# Redesigning a minibinder for a DUF192 protein

The target is a DUF192 domain-containing protein from Bacteroidota.

Target sequence: MNDNVGILFIMEKEEPQSFWMKDTYISLDIIYLNKDFKIVKIQKYTQPLSEQSIPSIEKSKYVIEVIGGFYDKMNDPAASGRGI

Starting binder sequence: LKKRLAERKRISLDKLEKVFEEGLKKADSDDDSDRYADPLRDFIERTANSKKATPEIYLPDGDTGEFHAQ

Folding the sequences together gives this model.
């Protein structure tokens, strides 16, 4: 896998989304955006192979997956949009 | 279970880094969700409109409804 490649998901409908890490072997940062391209949730450092649901909670239209730690690299560690 | 569909597109992290850098250049915003919206709109719209011979349609798990992360 090339660590310079991420994934954009364009959901058919803006609604609460849910992803999981089943069959995914690397840690990711998952960024949920609404239809207005605003970040509504960032799940950082997802656990490889976890079957735990990762819900957006708020409505989301777009999802960006990047290698774990990408968001912190781009931002100071002090904040994320929805921080958990 | 309702069928939910998504399109999946590969993206360049180098290009995405520039998107976040553009948002940070206007760091007079207090809200991270707003800071990146305009550059992300441009990036996502260009990515969504890119031409491919075959769109990649992505379906969630049929039992749970979860989308599998990459």
């Amino acid at each position: 896998m090339n660590d310079n490649v991420g994934i954009l998901f364009i959901m058919e409908k803006e609604e609460p989304q849910s992803f999981w890490m089943k069959d995914t072997y690397i840690s990711l940062d998952i960024i949920y955006l609404n239809k207005d391209f605003k970040i509504v949730k960032i799940q950082k450092y997802t656990q490889p192979l976890s079957e735990q649901s990762i819900p957006s909670i708020e409505k989301s239209k777009y999802v960006i997956e990047v290698i774990g730690g990408f968001y912190d690299k781009m931002n100071d560690p002090a904040a994320s949009g929805r921080g958990i | 279970l309702k069928k939910r569909l998504a399109e999946r597109k590969r993206i360049s992290l180098d290009k995405l880094e520039k998107v976040f850098e553009e948002g940070l250049k206007k760091a007079d915003s207090d809200d991270d969700s707003d800071r990146y919206a305009d550059p992300l709109r441009d990036f996502i719209e260009r990515t969504a409109n890119s031409k491919k011979a075959t769109p990649e349609i992505y379906l969630p798990d049929g039992d749970t409804g979860e989308f599998h992360a990459q």

All structures and binding changes here are computed predictions for each variant, not measurements.

## 1. K9P, D61G, E66I

Binder K9 pairs its backbone with target L8, D61 grazes target W20, and E66 hydrogen-bonds to target S18 and S53 while resting against W20. The candidate is a poorer predicted binder than the starting design, which remains the reference. P9 keeps the pairing, but I66 trades the glutamate's contacts for target F19, and binder L5 loses its backbone bond to target E12. These missing bonds may explain the decline.

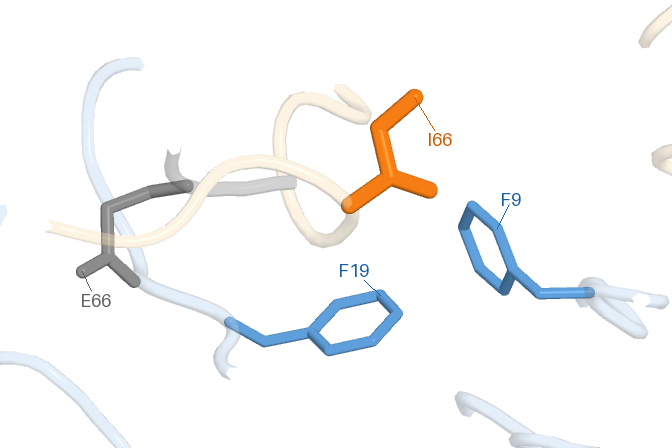
Binder E66I with target F9 and F19, the old binder overlaid on the new pose; close-ups show old side chains gray, new ones orange and target residues blue. These views use one predicted model apiece and draw its polar contacts as dashes; some don't hold up in repeat predictions, and the text doesn't count them.

## 2. I11N, Y36V, A69S, Q70K

Binder I11 pairs with target G6 and touches I7, while Y36 hydrogen-bonds to target N75. In the binder's tail, A69 bonds to target W20 and T24, and Q70 to target E65. Computed binding goes down sharply. No reliable pose emerges, so the cause is uncertain, though a polar asparagine may suit the nonpolar surroundings of I11 poorly.

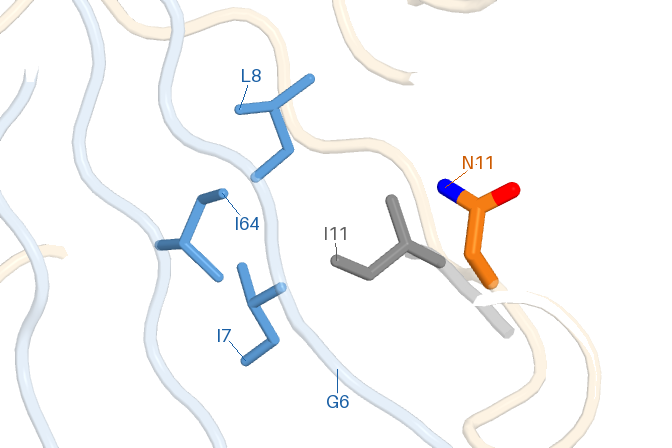
Binder I11N with target G6, I7, L8 and I64.

## 3. L40R, Y58L, Q70F

L40, on the binder's second helix, lies against target L33 and I39. Binder Y58 touches target F9, and Q70 touches target I7. The modelled interaction gets much weaker, and the binder cannot be placed with confidence. Burying arginine's charge among hydrophobic residues is a plausible cost, but the other replacements could contribute.

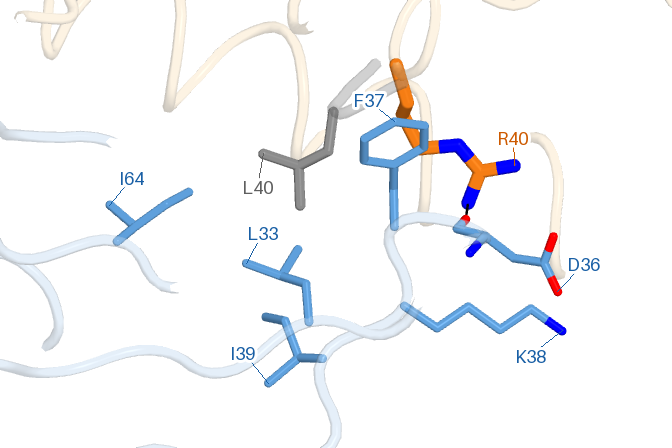
Binder L40R with target L33, F37, I39 and I64.

## 4. E7Q, I11P, L40M, A69Y

Binder E7, I11 and A69 form backbone hydrogen bonds with target I10, G6 and W20, respectively, and L40 contacts target L33 and I39. These replacements are predicted to weaken binding greatly. Q7 keeps its bond, M40 meets target L33, F37 and I64, and Y69 swaps its bonds for packing. Proline has no amide hydrogen, and P11 no longer pairs with target G6, which probably loosens the binder's first strand.

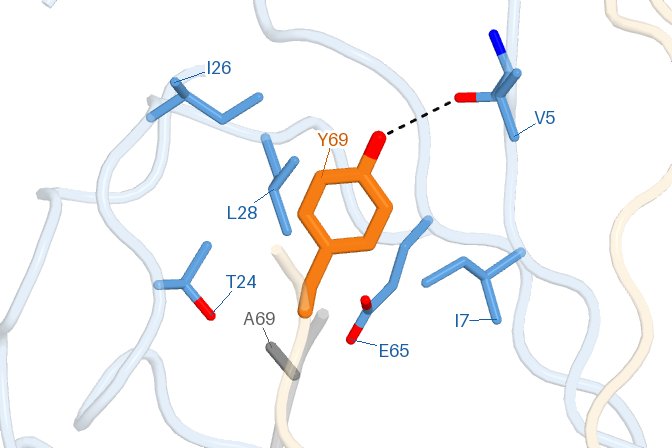
Binder A69Y with target I7, T24 and L28, the old binder overlaid on the new pose.

## 5. K9L, F20Y, A37P

F20, on the binder's first helix, nestles against target F70, Y71 and M74. Binder K9 pairs with target L8, and A37 skims target D36 to K38. Computed binding goes down. L9 adds packing against target L8 and I10, but Y20 leaves the aromatic pair and hydrogen-bonds to target N75, which binder Y36 releases. The salt bridge from binder D34 to target K38 also disappears. The new hydroxyl may draw the ring out of a favorable site.

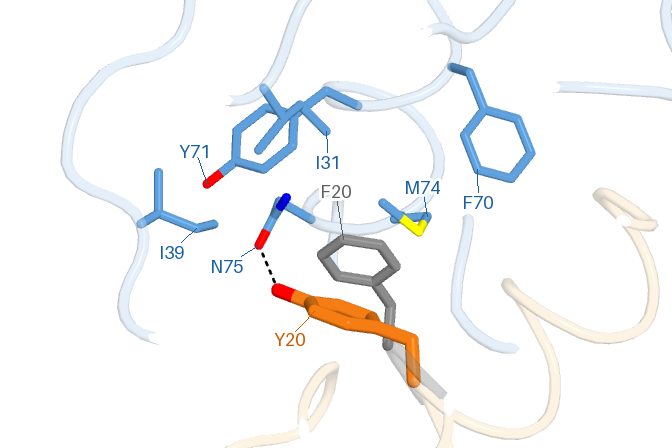
Binder F20Y with target F70, Y71, M74 and N75.

## 6. E7N, L13F, R41Y, A69S

L13, on the binder's first helix, bonds through its backbone to target N4 and touches V5, V66 and F70. Binder R41 rests on target F37, while E7 and A69 pair with target I10 and W20. This candidate is a poorer predicted binder. The pose shifts: N7 and Y41 keep their partners, but F13 loses target V5 and V66, and S69 makes no lasting contact. The rearrangement may be responsible, though no single replacement is isolated.

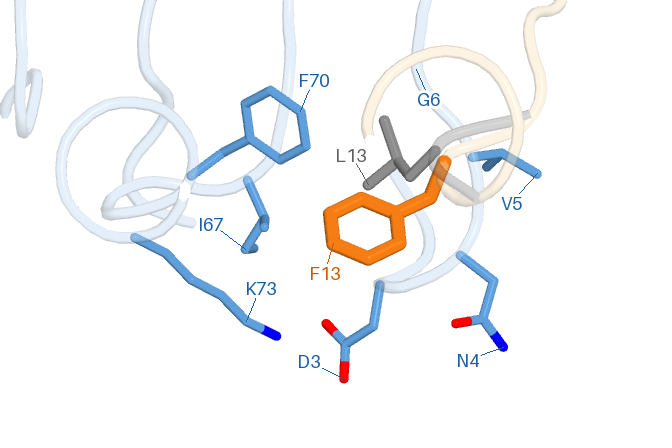
Binder L13F with target N4, V5 and F70.

## 7. A6S, E7D, L40N

On the binder's first strand, A6 touches target M11 and E7 pairs with target I10. Binder L40 covers target L33 and I39. Computed binding drops steeply, leaving no trustworthy pose. As in candidate 3, a polar side chain at position 40 may be costly, and aspartate's low strand propensity could add to that.

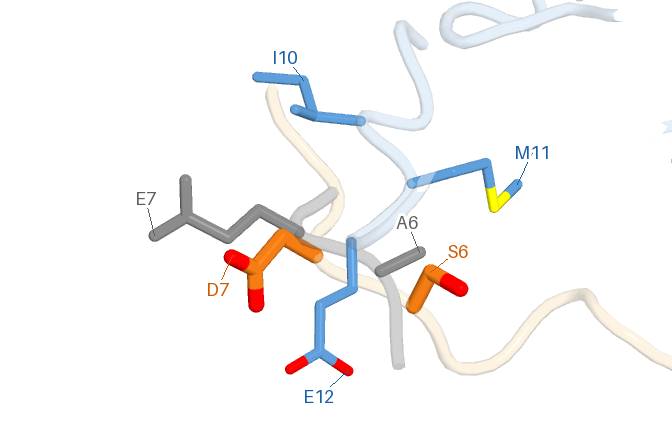
Binder E7D and A6S with target I10, M11 and E12.

## 8. R10H, L13Y, A69G

Binder R10 touches target V5, L13 sits among target N4, V5, V66 and F70, and A69 bonds to target W20 and T24. Predicted binding is about the same, so the reference stands. H10 moves to target I7, G69 keeps both bonds, and Y13 adds hydrogen bonds to the backbone of target V5 and I67. An aromatic ring apparently fits here, but the added contacts bring no net gain in this combination.

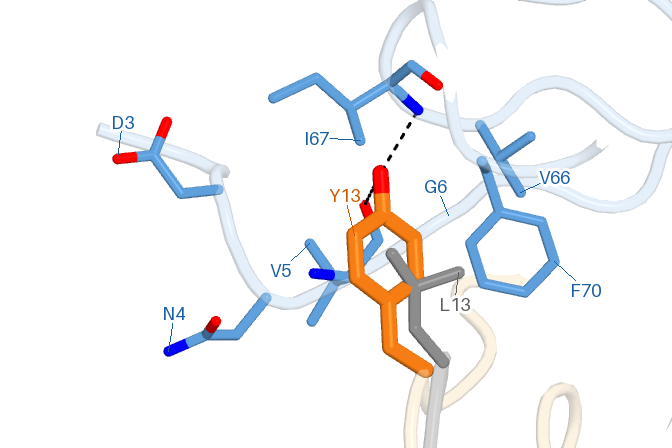
Binder L13Y with target N4, V5, V66, I67 and F70.

## 9. R8N, I11N, D32L, D61I

Binder R8 lies across target I7 and F9, and I11 contacts target G6 and I7. The binder's loop residues D32 and D61 only brush target Y71 and W20. The candidate is a far poorer predicted binder, with no dependable placement. It shares I11N with candidate 2, which strengthens the suspicion that the strand needs its isoleucine.

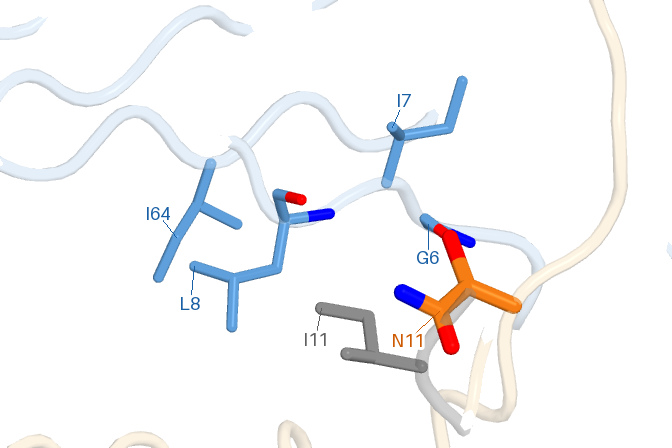
Binder I11N with target G6, I7, L8 and I64.

## 10. L13K, D14H, L16V, F20L

All these positions lie on the binder's first helix, where L13, L16 and F20 gather around target F70 and D14 hydrogen-bonds to target N4. The modelled interaction gets weaker. K13 loses target V5 and V66 and approaches target K73, while H14 disengages. V16 keeps target F70, but L20 no longer reaches target Y71. Charge repulsion and thinner hydrophobic packing are both likely contributors.

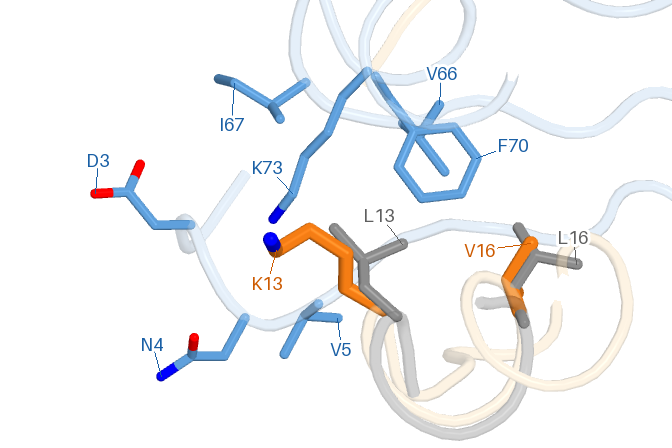
Binder L13K and L16V with target V5, V66, F70 and K73.

## 11. E17F, I44M, A69S, Q70T

Binder E17 touches target M74, and I44 fits against target L8, F37 and Y62. Binder A69 and Q70 tie the tail to target W20, T24 and E65. The replacements are predicted to weaken binding severely. F17 and M44 both gain neighbors, yet the pose shifts, S69 and T70 largely let go, and binder F20 loses target Y71. These losses seem to outweigh the extra packing.

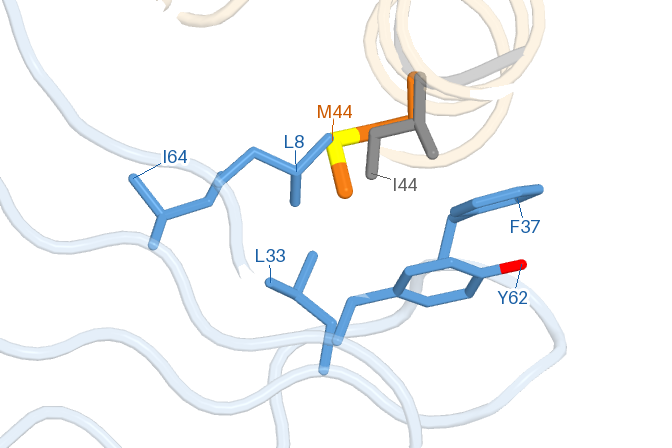
Binder I44M with target L8, F37, Y62 and I64.

## 12. E7H, L13I, D32E, A69L

Binder E7, L13 and A69 make backbone bonds to target I10, N4 and W20, and D32 lightly meets target Y71. Computed binding is essentially unchanged, and the reference is kept. H7 and I13 preserve their contacts, while the longer E32 hydrogen-bonds to target Y71 and N75. L69 gives up its backbone bonds to lean on target I7, so that loss appears tolerable, or is offset here.

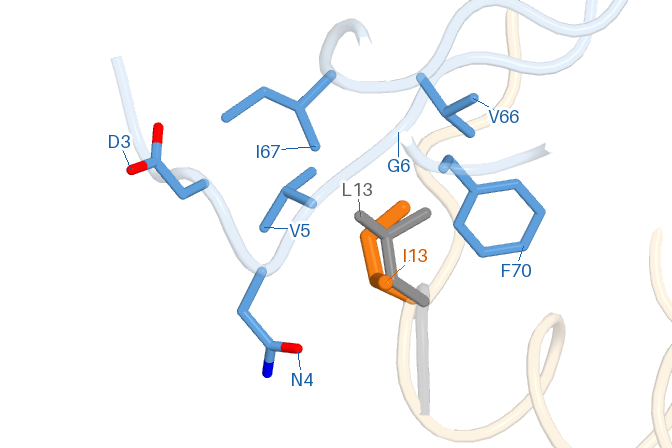
Binder L13I with target N4, V5, V66 and F70.

## 13. L5R, K9Y, S33A

Binder L5 pairs with and rests against target E12, K9 pairs with target L8, and S33 grazes target K38 and I39. The candidate is a better predicted binder and becomes the reference, carrying all three replacements forward.

R5 adds a salt bridge to target E12, Y9 covers target L8 and I10, and A33 remains marginal. Complementary charge and a strand-friendly aromatic residue may both help. However, proline and leucine at position 9 make the same contacts in poorer candidates, so that packing alone does not explain the gain.

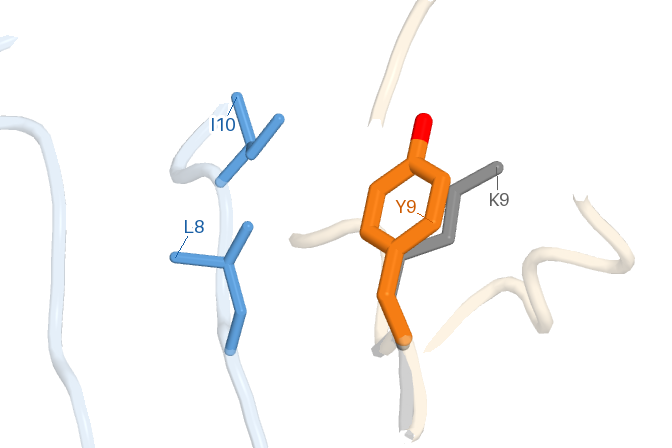
Binder K9Y with target L8 and I10.

## 14. R4H, F20Q, D34T, A48G

Binder F20 contacts target F70, Y71 and M74, and D34 forms a salt bridge with target K38. Binder R4 only skims target E15 and Q17, as A48 does target I10. Computed binding goes down against the new reference. H4 reaches target K13, but T34 loses the bridge and Q20 keeps only target M74. Every replacement of binder F20 loses target Y71, suggesting that phenylalanine suits this patch particularly well.

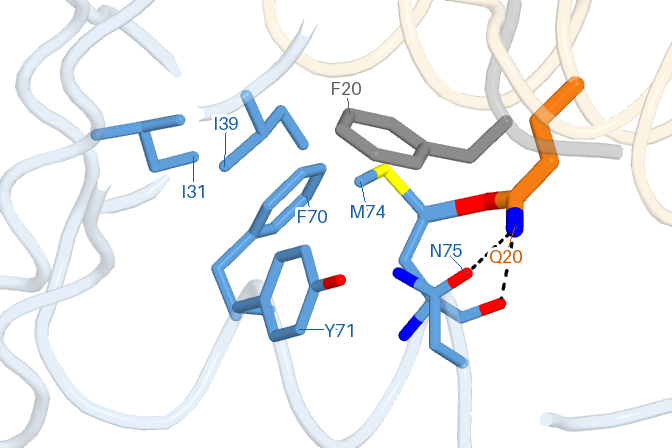
Binder F20Q with target F70, Y71 and M74.

## 15. A6Q, L13I, D34E, T64I

Binder A6 touches target M11, L13 sits beside target V66 and F70, D34 bridges to target K38, and T64 rests on target W20. The modelled interaction gets weaker. Q6, I13 and E34 keep their main partners, but I64 makes only glancing contact. Binder Y58 also loses target F9, and E66 loses its hydrogen bonds to target S18 and S53. A disturbed tail is a plausible cause, echoing candidate 1.

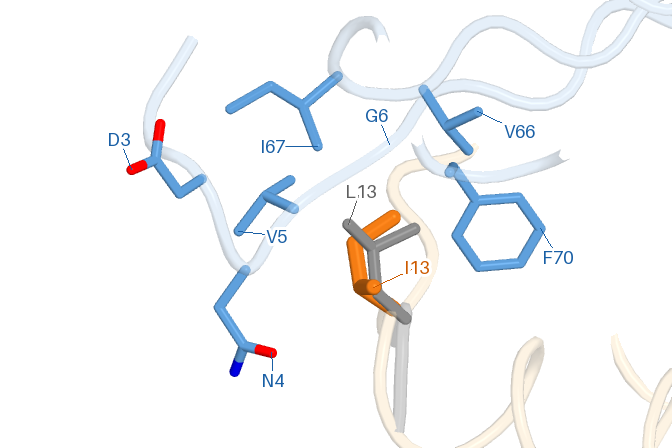
Binder L13I with target V5, G6, V66 and F70.

## 16. K2H, E7L, L13I, A33T

Binder K2 has no stable partner, E7 pairs with target I10, L13 contacts target N4 to G6, V66 and F70, and A33 brushes target K38 and I39. The replacements are predicted to strengthen binding, and all enter the reference.

H2 stays free, L7 and I13 keep the existing contacts, T33 settles against target I39, and binder L16 reaches target I64. Closer packing may account for the gain. L13I also appears in an unchanged and a poorer candidate, so it cannot take the credit alone.

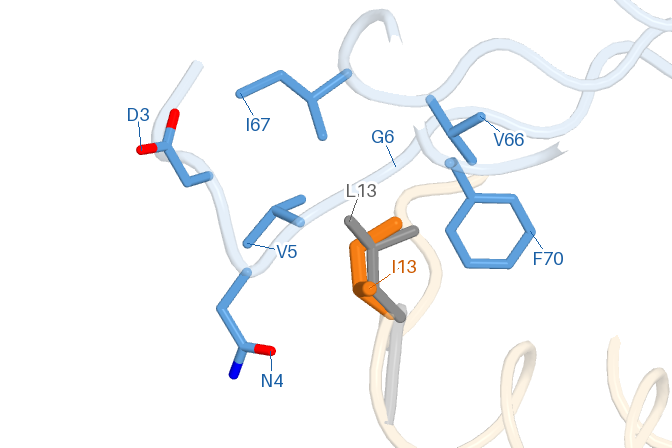
Binder L13I with target N4, G6, V66 and F70.

## Final design and what the target favors

Candidate 16 is the best predicted binder overall, with a confidently modelled interface. It differs from the start by K2H, L5R, E7L, K9Y, L13I and S33T.

Final binder sequence: LHKRRALRYRISIDKLEKVFEEGLKKADSDDDTDRYADPLRDFIERTANSKKATPEIYLPDGDTGEFHAQ

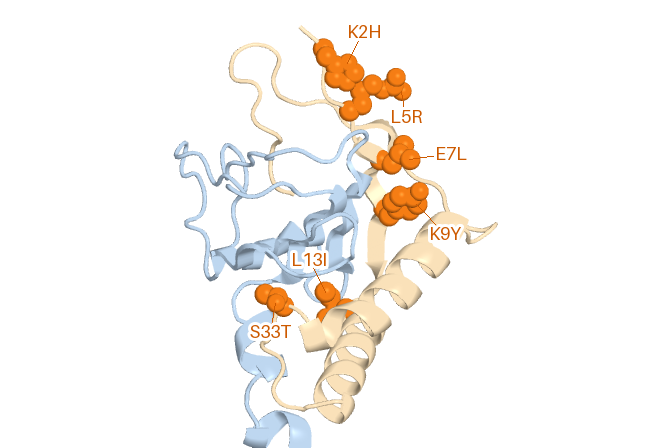
The final complex, with the target pale blue, the binder pale orange and side chains that differ from the start as orange spheres.

Because replacements always come in groups, preferences at single positions are inferred. The predictions favor a binder strand paired along target G6 to E12, with isoleucine at binder position 11. Arginine at 5 and tyrosine at 9 accompany a gain, although the salt bridge to target E12 is absent from the final model.

On the binder's helices, they favor an uncharged, largely hydrophobic residue at 13, phenylalanine at 20 against target F70, Y71 and M74, and aliphatic L40 and I44 over target L33, L8 and F37. Around this core, the best design sets T33 against target I39 and keeps acidic D34 beside target K38. Its tail pairs with target S18 and W20, with binder E66 hydrogen-bonded to target S18 and S53.

The predictions disfavor designs with asparagine or proline at binder position 11, lysine at 13, or replacements of L40, including polar ones and even methionine. They also argue against giving up binder F20 or the hydrogen bonds of E66, even when new contacts appear elsewhere.